Redesigning an antibody against an XRE family regulator

A histidine in a loop just past a helix is the landmark of this site on a DNA-binding XRE family transcriptional regulator from Bacillota. The binder was an antibody Fv, and a script made each set of changes on the best design so far, called the parent. All structures and binding effects here were computed, and it would take experiments to confirm them.

Target sequence: MEERPNNLLEARKSAGLSRNKAAEDLKVDPKTLYRYENGTQCPNVYVAIRLSEYYHRTVKELFPPRSGI

Starting antibody: VH: QVQLVQSGAEVKKPGASVKVSCKAFGYTFTSDRIHWVRQAPGQGLEWVGWILPSFGVTRYAQKFQGRVTMTRDTSISTAYMELSRLRSDDTAVYYCARDEKRGGTSILDYWGQGTMVTVSS VL: DIQMTQSPSSVSASVGDRVTIACQASQSISDLLNWYQQRPGKAPQLLIYKVSTLHSGVPSRFSGSGSGTDFTLTINSLQPEDFATYYCQQNMRQTFTFGGGTKLEIK

The two are predicted to dock like this:
Amino acid sequence: MEERPNNLLEARKSAGLSRNKAAEDLKVDPKTLYRYENGTQCPNVYVAIRLSEYYHRTVKELFPPRSGI
Amino acid sequence: QVQLVQSGAEVKKPGASVKVSCKAFGYTFTSDRIHWVRQAPGQGLEWVGWILPSFGVTRYAQKFQGRVTMTRDTSISTAYMELSRLRSDDTAVYYCARDEKRGGTSILDYWGQGTMVTVSS
Amino acid sequence: DIQMTQSPSSVSASVGDRVTIACQASQSISDLLNWYQQRPGKAPQLLIYKVSTLHSGVPSRFSGSGSGTDFTLTINSLQPEDFATYYCQQNMRQTFTFGGGTKLEIK
């Protein structure tokens, strides 16, 4: 069983936003946002803060501690 | 403590524009959305939109799309709402309010004093 | 946009009465429902958030309940300061929508 890499996808879906709309608002490439959401790329701390503000979630809520650490 | 102070009353003619300001005190201005909510005389509350001051992203109620512009100046912790092509039914008190995340939801916990905008010929 | 329908639009009641105000969403908003109180000439003030959680300083005579589309604000044992207008508000999908308001008047 594979854990979710983070809660970015859930946050976007909860907001009712397409990936393209969210990427436009966040000023990131849609493909980059896809990689953040599926965990194949990790945002730097400044991008994580922007995601936190945009989705109105704490960084910890979006990127909870990974289980097994 | 947290306080939002708005610009003074405005009287405008139909077709003009108005720009209302909202200066924030007592918290980190860039971290929380600022909402604009209006109330026509004797009527209920109507959400106009929000701005996120850190990078300027906005969301407007569909009714106001194309007529409202929300901006901010982070150097003076001030948010602005500009409404164009005014008509008489835009006469209302316009409030700014701070959006705070509380318990997994957004709340409007601090409100400005309101700015009366009167549109008359 | 999600529509919020409030009922009744006004209610007359006496000090000591129990009053119930209803709010209905046009689609499920889960528990993302807040209540605000507005006294004449004043800005609204937060009363209850997330259906049933009292904001700091709000008397325990206020309570909220409901889920999904149907929500209720109850005021037990009305006090003179409770005569005001009450608004429900949803905050789903990064938008806000207020109900039409319920004016609570002294009988």

Numbering is sequential along each chain. Antibody residues are marked VH or VL, and unmarked residues belong to the target.

At the start, CDR-H3 gathered around that histidine, His56, and reached Glu61. CDR-H2 lay against helical residues including Asp25, Glu53 and Tyr54, while CDR-H1 and CDR-L3 hydrogen-bonded to the Tyr54 backbone.

Design 1. VH Arg59 to Gln removed a salt bridge with Asp25, and VH Ser106 to Gly removed a hydrogen bond to His56. The model judged binding far less likely. It found no reliable pose, perhaps because glutamine has no charge to offer and glycine no hydroxyl.

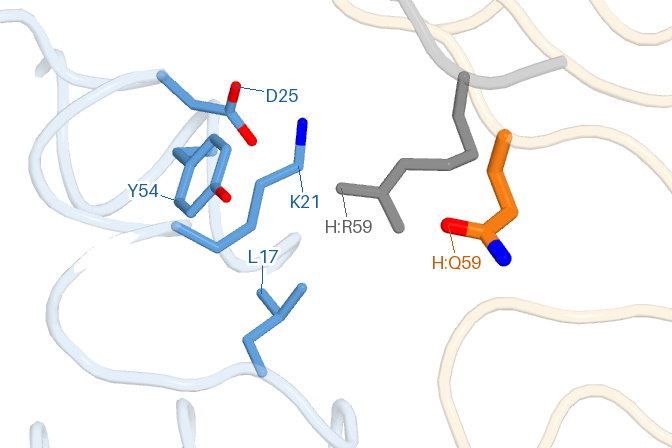
VH Arg59 to Gln near Lys21, Asp25 and Tyr54, with the old side chain gray, the new one orange and target residues blue. Each close-up shows one of several predicted models, with close polar atoms joined by dashes; the description keeps to bonds found in a majority of the models.

Design 2. In CDR-H3, VH Asp99 to Leu and VH Lys101 to Arg replaced residues that hydrogen-bonded to His56, the lysine also pairing with Glu61. VL Thr53 to Ile altered a position with no lasting contact. This design was more likely to bind, by the model, and became the parent. The leucine packed against His56 and bonded to it through its own backbone, the arginine kept the Glu61 salt bridge, and the isoleucine stayed unengaged. Elsewhere, VH Asp32 gained a hydrogen bond to His56 and VL Arg93 to the Ser14 backbone, which may have outweighed some lost packing.

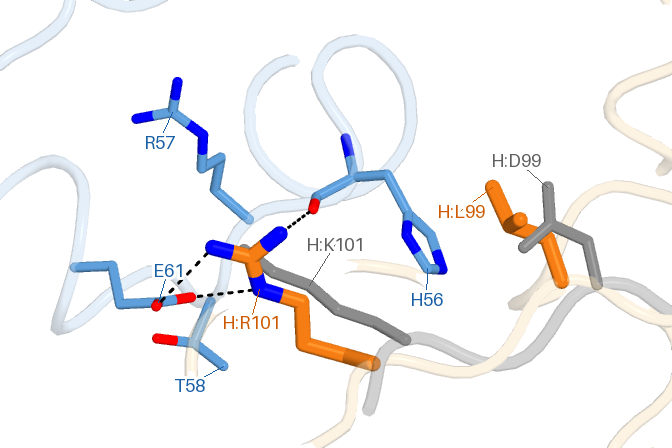
VH Lys101 to Arg and VH Asp99 to Leu, with His56, Arg57 and Glu61.

Design 3. The changes were VH Asp32 to Leu, VH Arg33 to Tyr and VH Arg59 to Lys. The old residues bonded, respectively, to His56, the Tyr54 backbone, and both Asp25 and Tyr54. Predicted binding became much less likely. No dependable complex emerged, suggesting that keeping a positive charge at VH 59 could not alone preserve this polar network.

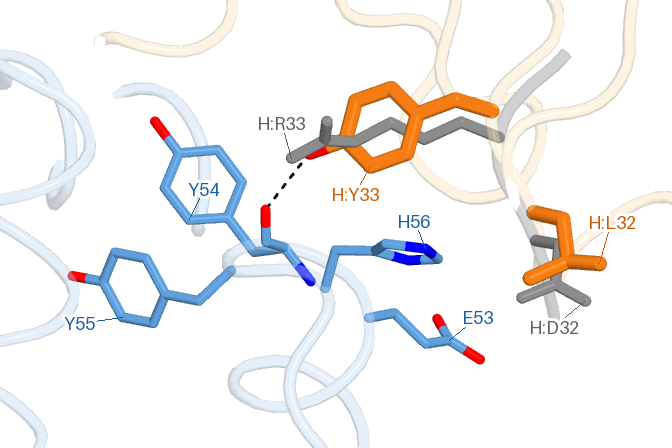
VH Arg33 to Tyr and VH Asp32 to Leu, beside Glu53 through His56.

Design 4. VH Phe55 to Asp replaced a ring resting on Arg50, while VL Arg93 to Asn shortened a residue touching Ser14 and Gly16. The result was far less likely to bind, by the model. Its placement was uncertain; any attraction between aspartate and Arg50 apparently did not repay what the two changes cost.

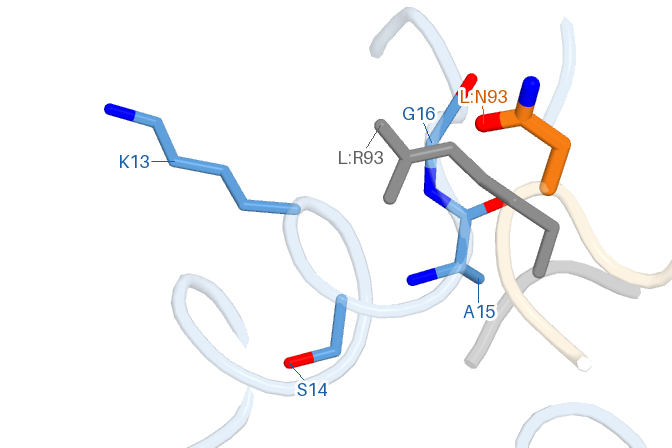
VL Arg93 to Asn, beside Lys13 through Gly16.

Design 5. VH Ser106 to Asp changed a hydrogen-bond partner of His56, and VL Met92 to Leu a residue grazing Ser14 and Ala15. The model rated this design less likely to bind. Aspartate still bonded to His56, but leucine made no steady contact. The bonds from VH Leu99 to His56 and VL Arg93 to Ser14 disappeared, a plausible source of the decline.

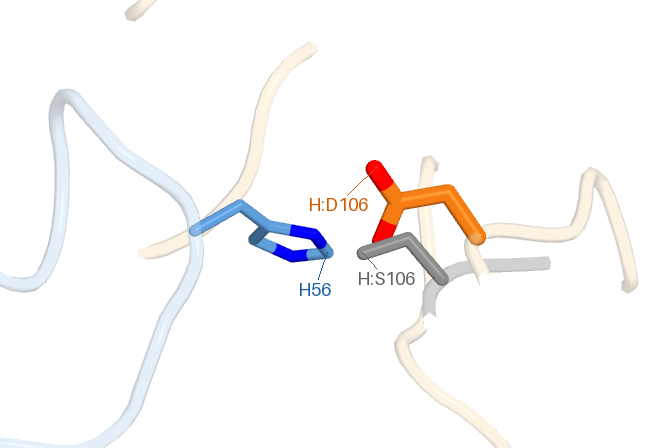
VH Ser106 to Asp, with His56.

Design 6. VH Leu99 to Asp restored the original residue against His56, and VH Arg101 to Tyr replaced the salt-bridge partner of Glu61. Binding was computed to be less likely. Tyrosine packed broadly and hydrogen-bonded to Glu61, but could not pair charges with it. Hydrogen bonds to His56 from VH 32, 99 and 101 were also lost, and the added packing probably could not compensate.

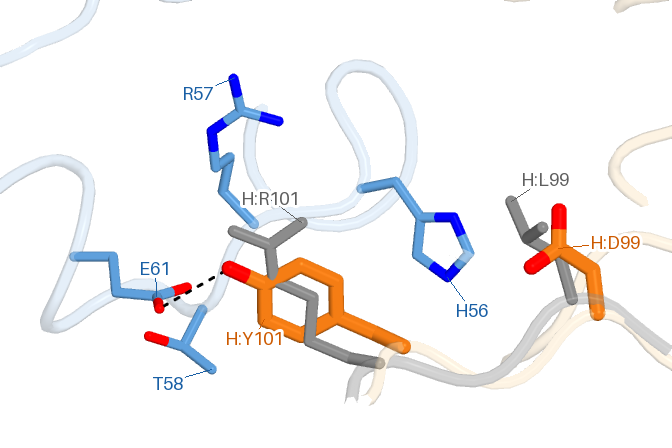
VH Arg101 to Tyr and VH Leu99 to Asp, with His56, Arg57, Thr58 and Glu61.

Design 7. VH Leu52 to Arg and VH Ser54 to Val changed residues that packed against and hydrogen-bonded to Glu53, respectively. VH Ser106 to His changed a partner of His56. Together they made binding much less likely in the model. There was no trustworthy pose to inspect, but valine cannot supply serine's hydrogen bond, and the larger side chains may have crowded the interface.

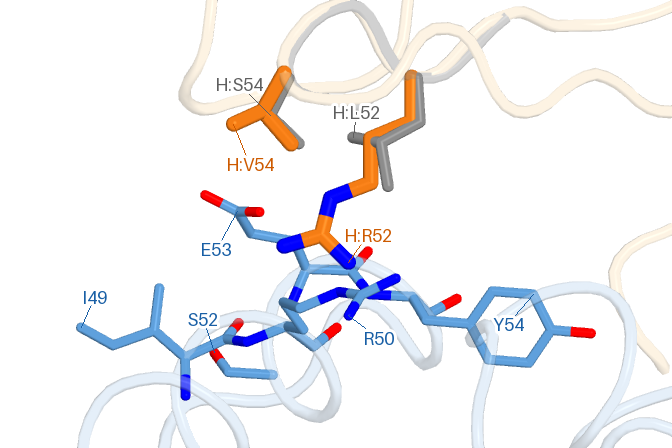
VH Leu52 to Arg and VH Ser54 to Val, laid onto the parent's pose near Arg50, Glu53 and Tyr54.

Design 8. VH Asp32 to His and VL Gln94 to Ile replaced residues bonded to His56 and the Tyr54 backbone, respectively. The modelled likelihood of binding fell sharply. Isoleucine packed against Leu17 and Tyr54, but the new histidine found no stable partner, and VH Leu99 lost its bond to His56. The missing hydrogen bonds likely mattered more than the new packing.

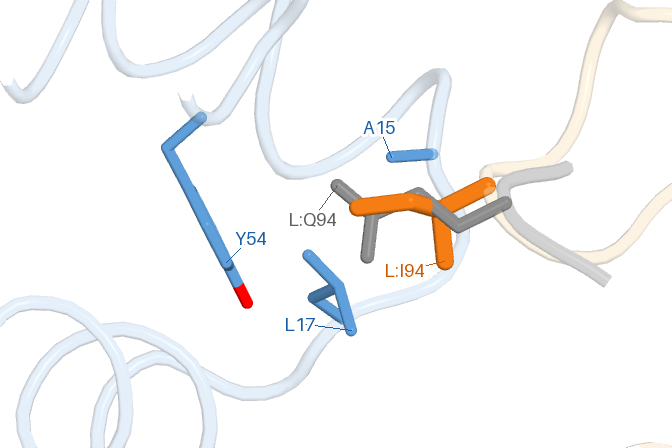
VL Gln94 to Ile, with Ala15, Leu17 and Tyr54.

Design 9. VH Phe55 to Met replaced the ring on Arg50, and VH Glu100 to Val a residue just brushing His56. The model found this design more likely to bind, and it became the parent. Methionine settled against Leu26 and Tyr54, while valine remained peripheral. A flexible, nonpolar chain may suit that hydrophobic patch, although removing the glutamate's charge could also have helped.

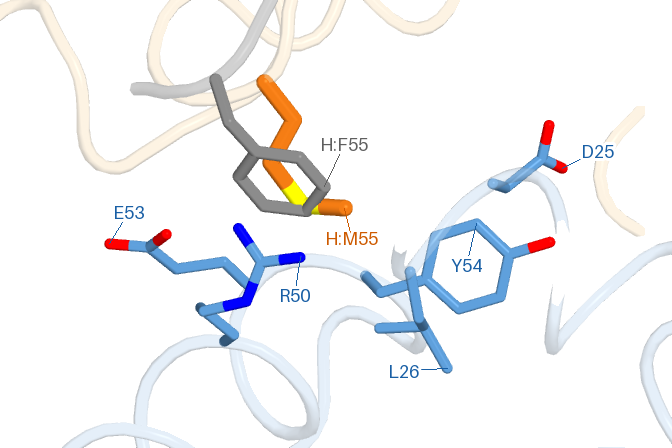
VH Phe55 to Met, with Leu26, Arg50 and Tyr54.

Design 10. This design combined VH Ser31 to Lys, VH Val57 to Lys and VL Gln94 to Ser. The old serine grazed Glu53, the valine leaned on Asp25, and the glutamine touched Ala15 and bonded to Tyr54. Binding was predicted to be far less likely. The antibody could not be placed reliably, so putting lysines near acidic residues seemingly did not offset the surrendered contacts.

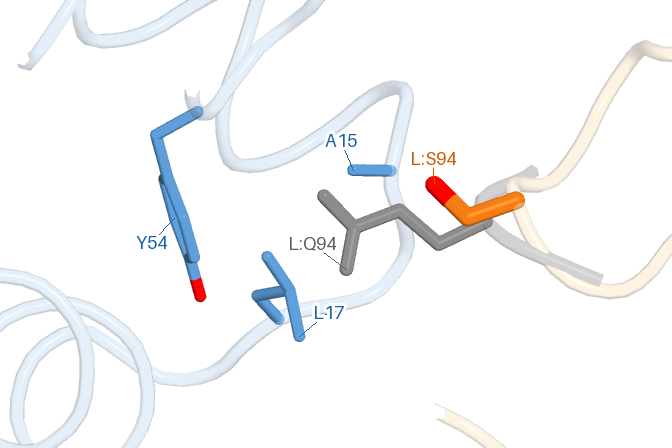
VL Gln94 to Ser, laid onto the parent's pose near Ala15, Leu17 and Tyr54.

Design 11. VH Met55 to Tyr, VH Arg59 to Trp and VH Val100 to Tyr put rings where the parent packed against Leu26 and Tyr54, paired with Asp25, and brushed His56. By the model, the result was less likely to bind. VH Tyr55 contacted Arg50 instead, tryptophan lay against Leu17 and Lys21, and VH Tyr100 remained marginal. Losing the salt bridge, the Leu26 packing and the VL Gln94 bond to Tyr54 may all have contributed.

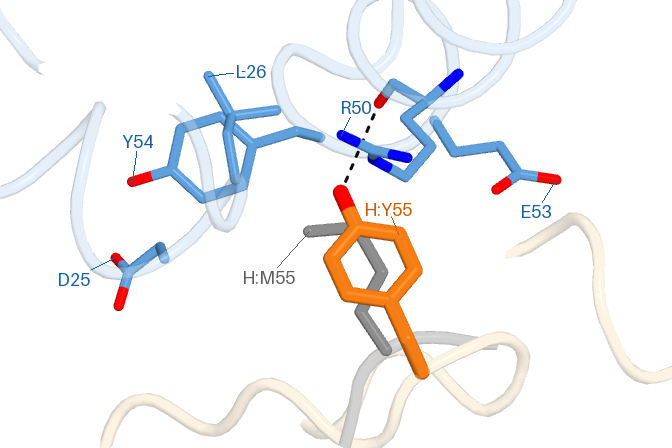
VH Met55 to Tyr, with Leu26, Arg50 and Tyr54.

Design 12. VH Val57 to Asn altered the contact with Asp25, and VH Arg101 to Thr shortened the residue spanning His56, Arg57 and Glu61. The model considered binding much less likely. It gave no convincing pose, possibly in part because threonine is too short and uncharged to bridge to Glu61.

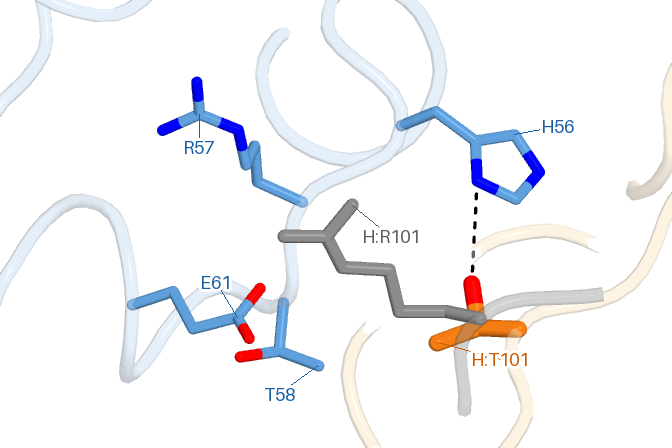
VH Arg101 to Thr, with His56, Arg57 and Glu61.

Design 13. VH Ser31 to Glu changed a residue skimming Glu53, while VH Arg33 to Ala and VH Arg59 to Leu removed bonds to Tyr54 and, for the latter, Asp25. This design was far less likely to bind in the prediction. Alanine only grazed His56, neither other newcomer held a contact, and VH Ser106 lost its bond to His56. Removing the arginines was the probable cause, though no change was tested alone.

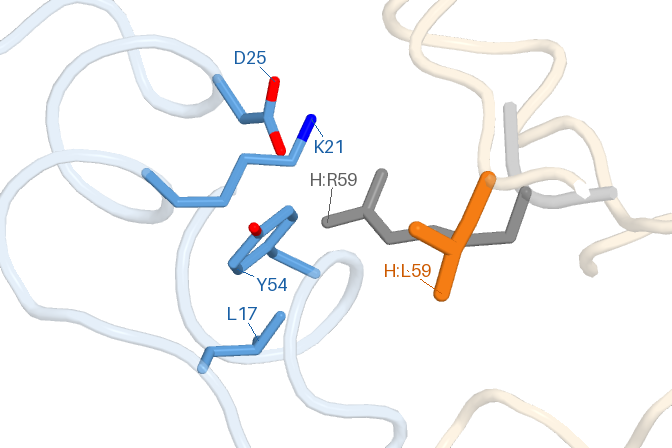
VH Arg59 to Leu, with Lys21, Asp25 and Tyr54.

Design 14. VH Gly104 to Lys came with VL Arg93 to Asn and VL Gln94 to Leu. The glycine scarcely reached Glu61; both VL residues touched Ala15, and the glutamine bonded to Tyr54. Computed binding became much less likely. Lysine formed no salt bridge, and the VL replacements touched only Ala15, so the lost hydrogen bond apparently went uncompensated.

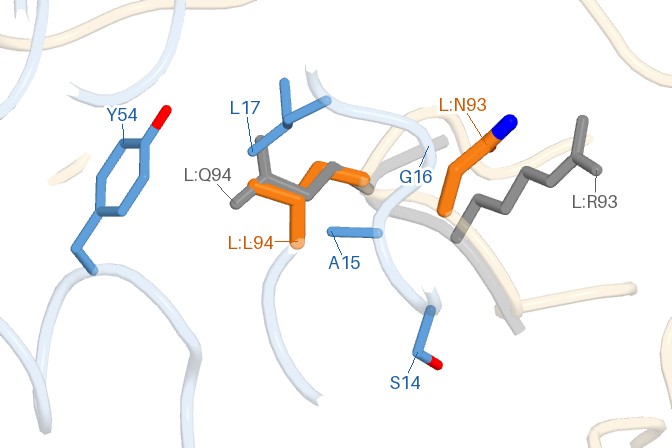
VL Gln94 to Leu and VL Arg93 to Asn, with Ser14 through Leu17 and Tyr54.

Design 15. VL Leu32 to Tyr changed a CDR-L1 residue with no steady contact, and VL Gln94 to Phe replaced the partner of Ala15 and Tyr54. The design was more likely to bind, by the model, and both changes were kept. Tyrosine hydrogen-bonded to Arg57. Phenylalanine nestled among Ala15, Leu17, Tyr54 and Tyr55, and its backbone bonded to that of Ala15. The ring may have filled this patch better than isoleucine or leucine, but the tyrosine could share the credit.

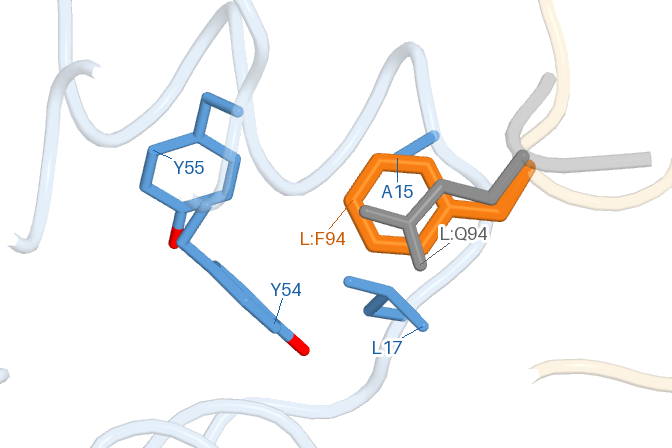
VL Gln94 to Phe, with Ala15, Leu17, Tyr54 and Tyr55.

Design 15, which also carried the changes from designs 2 and 9, was the best overall, and the model rated it far more likely to bind than the start.

Final antibody: VH: QVQLVQSGAEVKKPGASVKVSCKAFGYTFTSDRIHWVRQAPGQGLEWVGWILPSMGVTRYAQKFQGRVTMTRDTSISTAYMELSRLRSDDTAVYYCARLVRRGGTSILDYWGQGTMVTVSS VL: DIQMTQSPSSVSASVGDRVTIACQASQSISDYLNWYQQRPGKAPQLLIYKVSILHSGVPSRFSGSGSGTDFTLTINSLQPEDFATYYCQQNMRFTFTFGGGTKLEIK

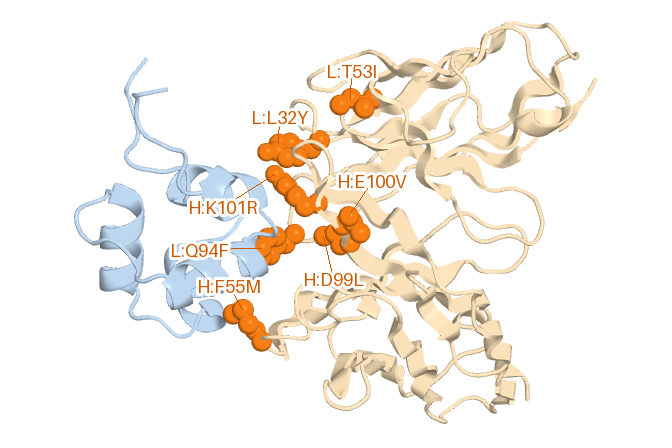
The final complex, with the target pale blue, the antibody pale orange and side chains that differ from the start as orange spheres.

The predictions favored a binder that surrounds His56 with hydrogen bonds, here from VH Asp32, VH Ser106, VH Arg101 and the VH Leu99 backbone. They favored arginines at VH 59 and VH 101 to pair with Asp25 and Glu61, and another at VH 33 to hold the Tyr54 backbone. Glu53 was met by nonpolar VH Leu52 and the small hydroxyl of VH Ser54. The preferred design added a flexible nonpolar chain at VH 55, an aromatic ring at VL 94 and a tyrosine at VL 32 reaching Arg57.

Because changes always came in groups, these preferences are inferences. The model generally disfavored giving up the salt bridges, loosening the bonds around His56, or adding charges that merely sat near opposite ones.